Biochemist: The target is a putative PIN family toxin from a Kosmotogaceae toxin-antitoxin system, possibly just one domain of it: MRIVLDTNVLVSALINPYGKPAAVLNAILSRFVVPCYDARIIDEYERVLRRPRFQFSNDDIRSLLDFFLREGSFGSPEPVSIKLPDLSDLPFVEVARASGAPIVTGNAKHFPENLARVMSPAMLVDVIHKRY

The starting antibody Fv, numbered sequentially along each chain, is: VH: QVQLTESGPGLVAPSQSLSITCTVSGFSRTDLHLHWVRQPPGKGLEWLVVIAFDIIRHYNSALKSRLSISKDNSKSQVFLKMNSLQTDDTAMYYCARDNVMDYWGQGTTLTVSS VL: DIELTQSPATLSVTPGDSVSLSCRASQSIDNRLHWYQQKSHESPRLLIKYASTLVSGIPSRFSGSGSGTDFTLSINSVETEDFGMYFCQQQGTARPTFGGGTKLEIK

A model of the two together, with the target as the first chain:
Amino acid sequence: MRIVLDTNVLVSALINPYGKPAAVLNAILSRFVVPCYDARIIDEYERVLRRPRFQFSNDDIRSLLDFFLREGSFGSPEPVSIKLPDLSDLPFVEVARASGAPIVTGNAKHFPENLARVMSPAMLVDVIHKRY
Amino acid sequence: QVQLTESGPGLVAPSQSLSITCTVSGFSRTDLHLHWVRQPPGKGLEWLVVIAFDIIRHYNSALKSRLSISKDNSKSQVFLKMNSLQTDDTAMYYCARDNVMDYWGQGTTLTVSS
Amino acid sequence: DIELTQSPATLSVTPGDSVSLSCRASQSIDNRLHWYQQKSHESPRLLIKYASTLVSGIPSRFSGSGSGTDFTLSINSVETEDFGMYFCQQQGTARPTFGGGTKLEIK
């Protein structure tokens, strides 16, 4: 199953590895779920994860992103000519449209449903449990 | 079935460094966390560190400067290192596995004494 | 870090009594609270996960309740094998903490 992972879900998984966001990351690392991305998305993951307030080690961040680059799916983005509530969300919408994969986010209001499918972390965990 | 076995030096002098090994067999495919927890004689449990997702490390904030955790996946081993040992580091040291720490080893005793 | 306060520190009871053990968190942890039993010379044993979910193989006389900051472990009709230490543990953040424990002892 392929997804586009919102940066906030990735951050939430690492900040608290015991919740639903963390279960999504575990499914990715166990190869039940394939993350779709482009260079802009990976750059955003790295920039956000390196923020000093999170105190993640650079080696740990690099290992995680290397996994995404190695085991995930690089998408060719499909351009979207619309206004979004937050323009930093544009890469996620474009990759989701190009790949056909849902965006996994805890903040569905940031992503117009007419442009891409949206799932919460909890919804994805339920789908994974039913399949496996 | 998950099985965890701790091994360590038993007795160490103050100011020295500790290295304790957790050997792991079995696992849940949905849980990738390994914890270290200690218990001083006659006292409660103190969480020390987790390696989460086999990648990301979180540390007890009071002990962070003295702790490190590493792994050797080829031997299914996780290592706890603690520097600058003092007598109050004397405790039973456990490794525990998975999200909710539902699998525990038998523990290994560390005594820090001159 | 999240502090857990367990009370009482010691609970002296006769087998057959029903008891409740309290655990209070310094901030909301939703349902991310687990209960462990530790008998003398043994490793901790998980009893209850996520405040109220009984772990497979644990007797049904054990139950858990609460959410947010206030949590309770209940033992209906204590048996002699239940005497020992009980710890609560939170996973509301990346750094779990344990409560100080409640000793359940024979009266």

Where do they meet?

Structural biologist: The heavy chain's CDR-H2 lies against target helices bearing L14, A22, L25, N26, L29, D60 and L64. Both chains gather around a target loop carrying N16, P17 and Y18. The structures and binding changes are all computed, and no measurement confirms them. I'll prefix antibody residues with heavy or light; the others belong to the target.

Biochemist: What happens with heavy N99T + light Q91S + light G92A?

Structural biologist: Predicted affinity increases, making this the baseline. Heavy T99 and light S91 pack against Y18 like their predecessors, and light A92 keeps the backbone hydrogen bond to N16. Elsewhere, heavy T30 now meets target F32, and the heavy L32 backbone bonds to N26. Compact side chains may fit better around Y18, but no substitution can be credited alone.

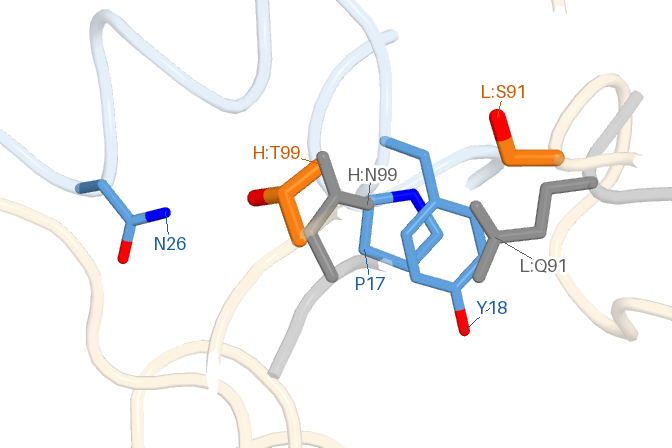
Heavy N99T and light Q91S near P17, Y18 and N26, with old side chains gray, new ones orange and target residues blue. The close-ups each come from a single predicted structure, whose polar contacts are dashed; the discussion ignores those that don't recur across predictions.

Biochemist: And heavy L32Q + heavy A52G + light P96G?

Structural biologist: That comes out far behind in the prediction, with no reliable binding pose. In the baseline, those residues rest on L29, P17 and Y18, respectively. Each substitution reduces nonpolar character, and the glycines may also loosen their loops.

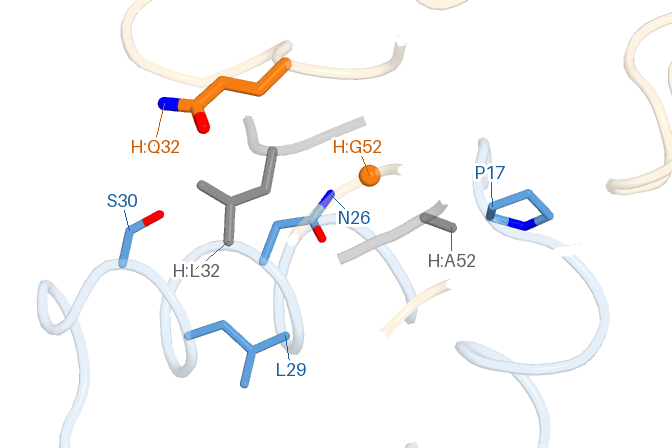
Heavy L32Q and heavy A52G near P17, N26, L29 and S30.

Biochemist: How about heavy H33D + heavy F53V + light S91N?

Structural biologist: Predicted affinity decreases sharply, and the complex cannot be placed with confidence. Heavy H33 normally bonds to the P17 backbone and packs against P17 and Y18, which light S91 also touches. Heavy F53 covers A13, L14, P17, A22, L25, N26 and L29. Valine probably cannot span that largely hydrophobic patch, and aspartate brings charge to a packed spot.

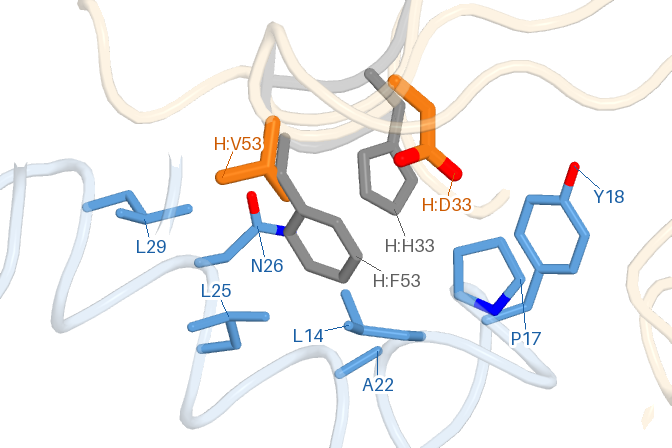
Heavy F53V and heavy H33D laid onto the baseline pose, near L14, P17, Y18, L25 and L29.

Biochemist: What of heavy R29K + heavy L32N + heavy F53L?

Structural biologist: The mutant falls behind in the prediction. Heavy L53 retains A22, L25 and N26 but loses the rest of the phenylalanine's patch. Heavy N32 bonds to N26 without packing on L29, and heavy K29 merely grazes N26, giving up S30 and target F32. Reduced hydrophobic coverage is a plausible cause.

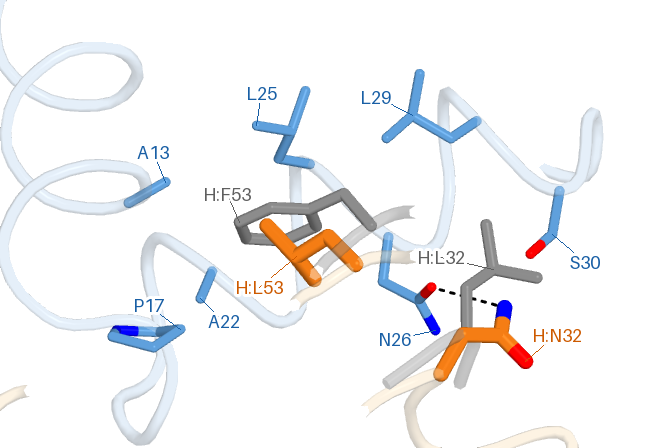
Heavy F53L and heavy L32N near A13, P17, A22, L25, N26 and L29.

Biochemist: Take heavy R29L + heavy I56E + heavy H58R.

Structural biologist: There is a large decrease in predicted affinity and no trustworthy pose. Heavy I56 had packed against L14 and D60, so glutamate there could be repelled by D60. The heavy H58 bond to the L14 backbone and the heavy R29 bond to S30 are also at stake.

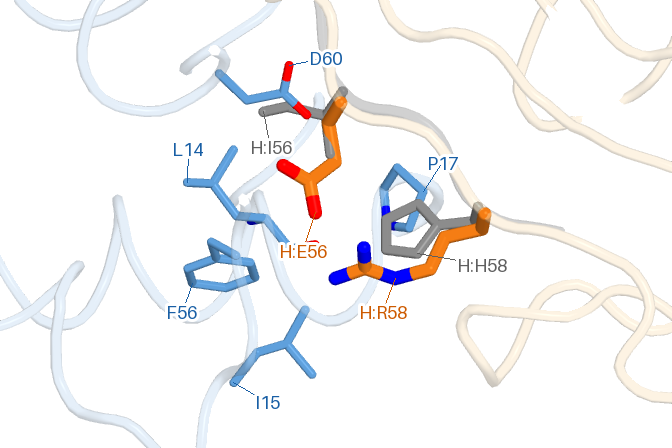
Heavy H58R and heavy I56E laid onto the baseline pose, near target L14, P17, F56 and D60.

Biochemist: And heavy R29M + heavy H33D + light A94I?

Structural biologist: It lands far behind in the prediction, without a settled pose. Light A94 bonds to Y18 through its backbone, where a branched side chain might crowd the target loop. Heavy H33D recurs and is a suspect, though neither it nor heavy R29M is isolated.

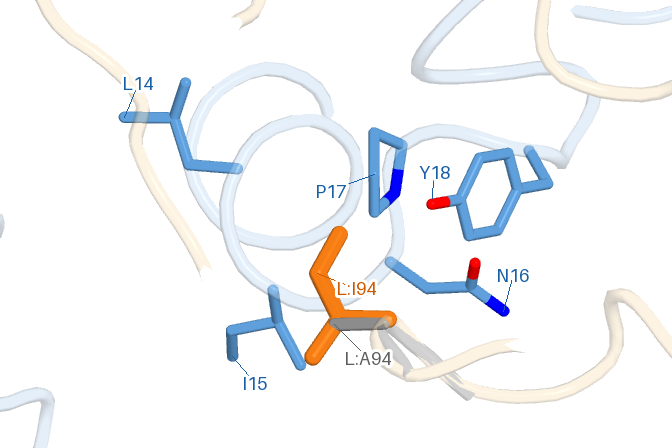
Light A94I laid onto the baseline pose, near I15, N16, P17 and Y18.

Biochemist: What does heavy H33Y do alone?

Structural biologist: Predicted affinity decreases steeply, and no dependable pose emerges. Here the cause is a single substitution. Histidine both packs against the target loop and bonds to the P17 backbone. I infer that tyrosine is too long for that arrangement, while aspartate lacks the ring.

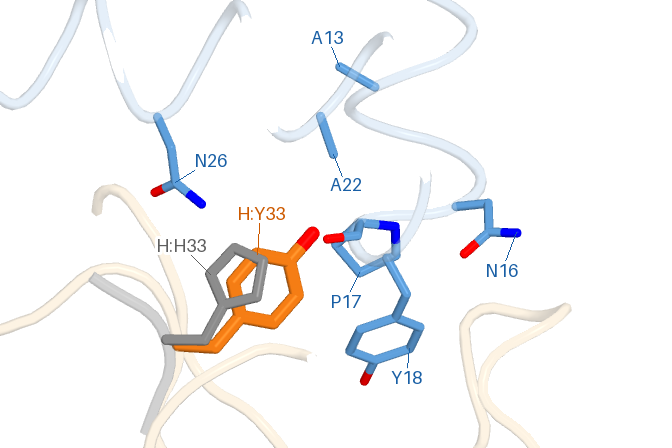
Heavy H33Y laid onto the baseline pose, near N16, P17, Y18 and N26.

Biochemist: What about light V55E?

Structural biologist: Predicted affinity is essentially unchanged, so the baseline stays. Neither side chain at this CDR-L2 position makes lasting contact with the target, which probably explains why the charge is tolerated.

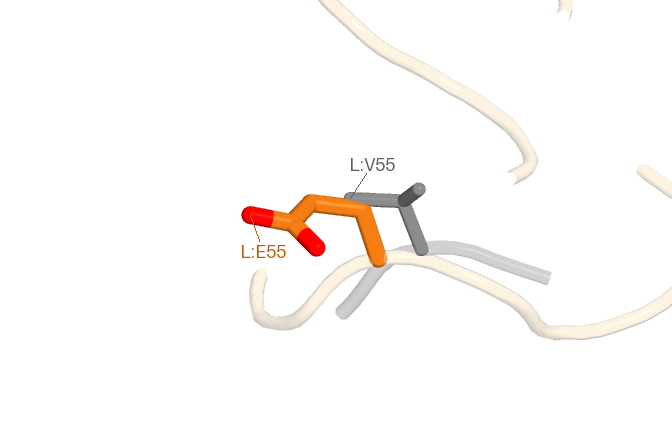
Light V55E, with no target residue close enough to be drawn.

Biochemist: How does heavy T30N + heavy I56F + heavy H58Y fare?

Structural biologist: It comes out ahead in the prediction and becomes the baseline. Heavy F56 keeps isoleucine's contacts with L14 and D60 and extends to target F56 and L64. Heavy Y58 preserves the L14 backbone bond and P17 packing, and light A94 now packs on P17 too. Heavy N30 only brushes N26 and target F32. The wider hydrophobic contact may help, although the substitutions arrive together.

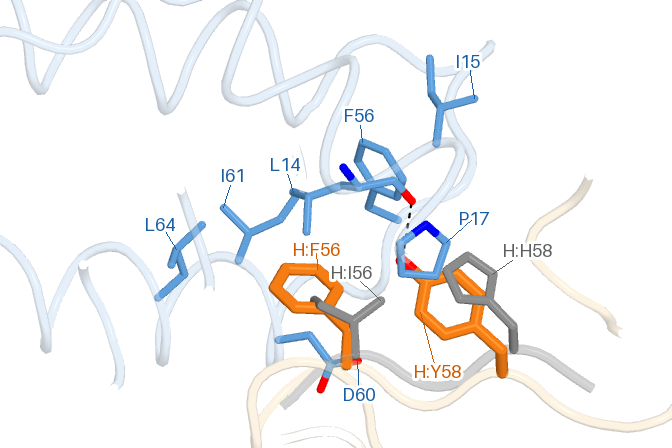
Heavy I56F and heavy H58Y near target L14, P17, F56, D60 and L64.

Biochemist: Then heavy N30D + heavy D31P + heavy F56L?

Structural biologist: Predicted affinity decreases greatly. Heavy L56 keeps L14 and D60 but loses target F56 and L64, while heavy D30 and heavy P31 lose their positions' faint contacts. Heavy L32 and heavy I55 also leave L29, and heavy F53 leaves A13. Proline may reshape CDR-H1 and disturb the neighboring packing.

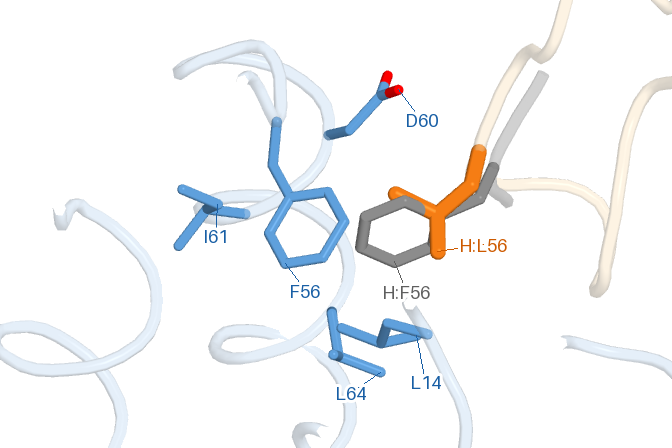
Heavy F56L near target L14, F56, D60, I61 and L64.

Biochemist: And light R32Q by itself?

Structural biologist: An increase in predicted affinity makes this the new baseline. Arginine skimmed N16, and glutamine just skims Y18, so local contacts explain little. On the other chain, heavy D31 gains a hydrogen bond to N26. Removing a long, charged side chain might let the Fv settle differently.

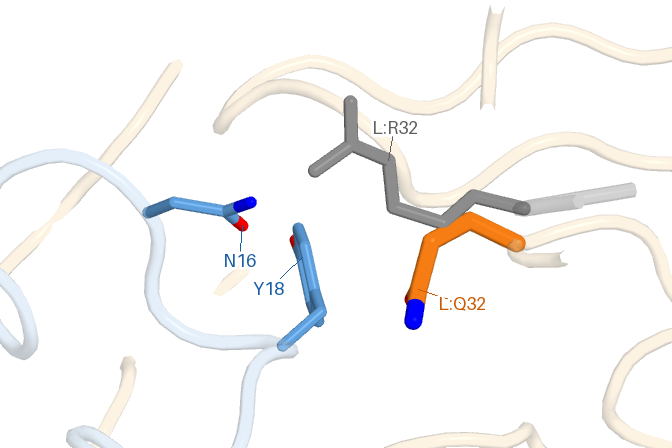
Light R32Q near N16 and Y18.

Biochemist: What about heavy L32F + heavy F56M + light Y50H?

Structural biologist: That comes out behind in the prediction. Heavy F32 loses leucine's N26 bond and L29 packing, heavy M56 misses L64, and light H50 drops a marginal touch on Y18. Heavy R57 gains a backbone bond to D60, but heavy D31 releases N26, heavy I55 leaves L29, and heavy R29 loses the baseline's contact with Y132. The bulkier ring may displace CDR-H1.

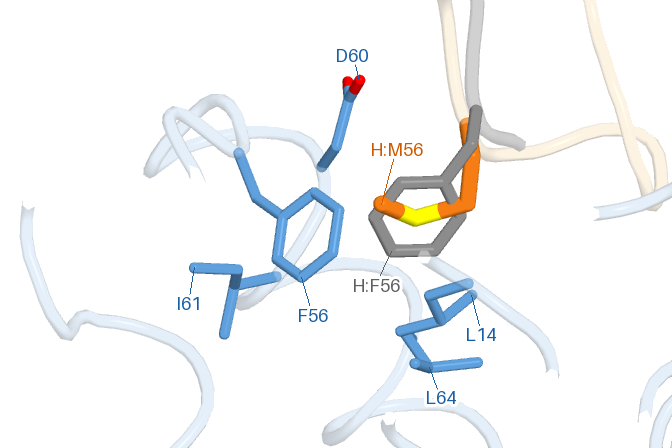
Heavy F56M near target L14, F56, D60, I61 and L64.

Biochemist: Does light P96L change anything?

Structural biologist: Predicted affinity stays about level, and the baseline keeps proline. Both residues pack against Y18, suggesting that a nonpolar side chain suffices here. The earlier glycine offered none.

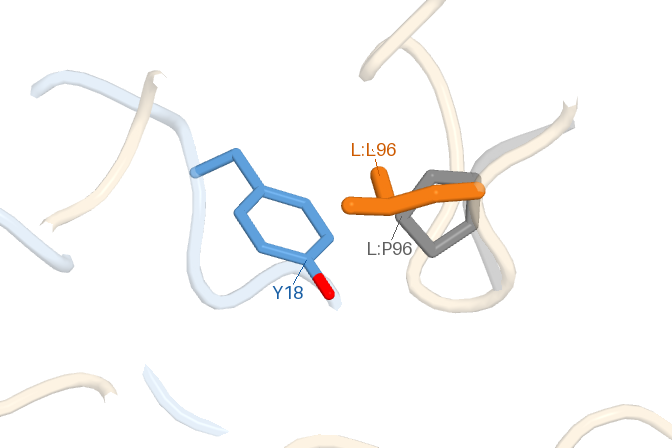
Light P96L beside Y18.

Biochemist: How about heavy A52Y + heavy T99I + light S91G?

Structural biologist: The prediction puts it far behind. Heavy Y52 still meets P17, and heavy I99 adds P17 packing and a backbone bond to Y18, but light G91 hardly reaches Y18. Heavy D31 and heavy L32 lose their bonds to N26, which instead bonds to heavy H33, and heavy R29 leaves Y132. Extra bulk near P17 may shift the interface, so new contacts need not mean a better fit.

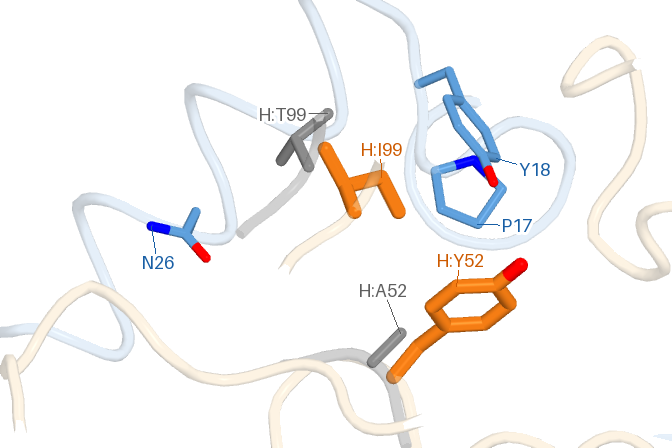
Heavy T99I and heavy A52Y near P17, Y18 and N26.

Biochemist: And heavy D31K + heavy A52M + heavy F56I?

Structural biologist: Predicted affinity decreases markedly, with no convincing pose. Lysine replaces the aspartate bonded to N26, methionine may crowd P17, and isoleucine previously fell short of target F56 and L64. Their separate effects are unknown.

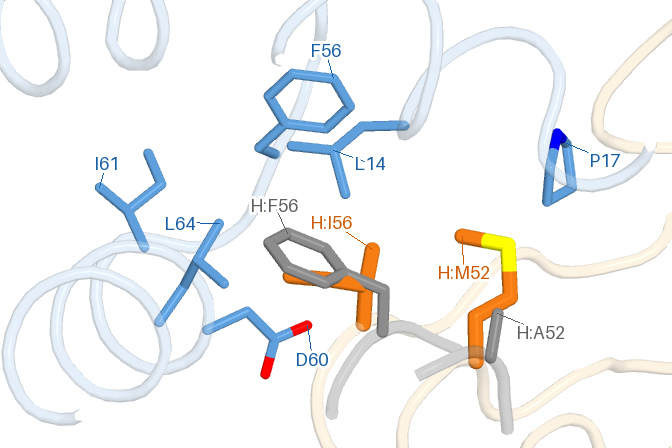
Heavy F56I and heavy A52M near target L14, P17, F56, D60 and L64.

Biochemist: What happens with heavy N30T + heavy F56M + light T93Q?

Structural biologist: It draws roughly even in the prediction and is not kept. Heavy N30 bonds to Y132 in the baseline, whereas threonine packs on target F32. Heavy M56 retains L14, target F56 and D60 but misses L64, and light Q93 grazes N16 and Y18 as threonine did. Heavy R57 gains a backbone bond to D60, while heavy A52 leaves P17. Methionine thus looks tolerable, so its earlier partners may explain that mutant's decline.

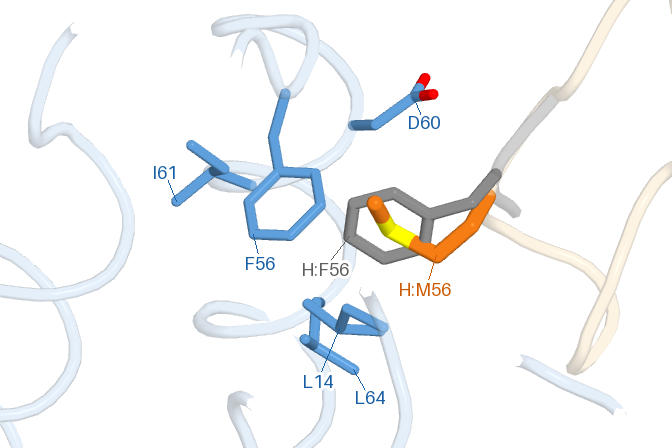
Heavy F56M near target L14, F56, D60, I61 and L64.

Biochemist: Which design is best overall?

Structural biologist: The one carrying heavy T30N + heavy I56F + heavy H58Y + heavy N99T + light R32Q + light Q91S + light G92A. It comes out far ahead of the start in the prediction, with a confidently modelled interface: VH: QVQLTESGPGLVAPSQSLSITCTVSGFSRNDLHLHWVRQPPGKGLEWLVVIAFDIFRYYNSALKSRLSISKDNSKSQVFLKMNSLQTDDTAMYYCARDTVMDYWGQGTTLTVSS VL: DIELTQSPATLSVTPGDSVSLSCRASQSIDNQLHWYQQKSHESPRLLIKYASTLVSGIPSRFSGSGSGTDFTLSINSVETEDFGMYFCQQSATARPTFGGGTKLEIK

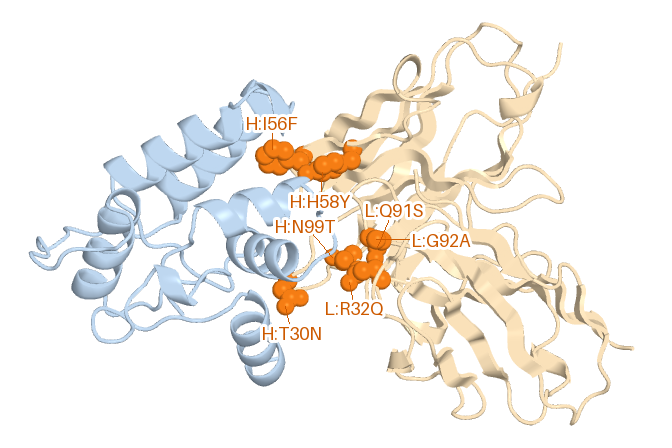
The whole final complex, with the target pale blue, the binder pale orange and side chains that differ from the start as orange spheres.

Biochemist: So what does this target want?

Structural biologist: The predictions favor broad hydrophobic coverage of its helices: phenylalanine at heavy 53, phenylalanine or perhaps methionine at heavy 56, and heavy L32 and heavy I55 against L29. Around P17 and Y18, they favor histidine at heavy 33, compact residues at heavy 52, heavy 99 and light 91, and proline or leucine at light 96.

Polar contacts complete the modelled fit: heavy D31 with N26, heavy R57 with D60, heavy Y58 with the L14 backbone, and the backbones of light A92 and light A94 with N16 and Y18. Glutamine is preferred over arginine at light 32.

The clearest thing to avoid is tyrosine at heavy 33. On the weaker evidence of combined substitutions, the predictions also disfavor aspartate there, shrinking heavy 53, enlarging heavy 52, replacing heavy L32, and placing an acid at heavy 56 beside D60.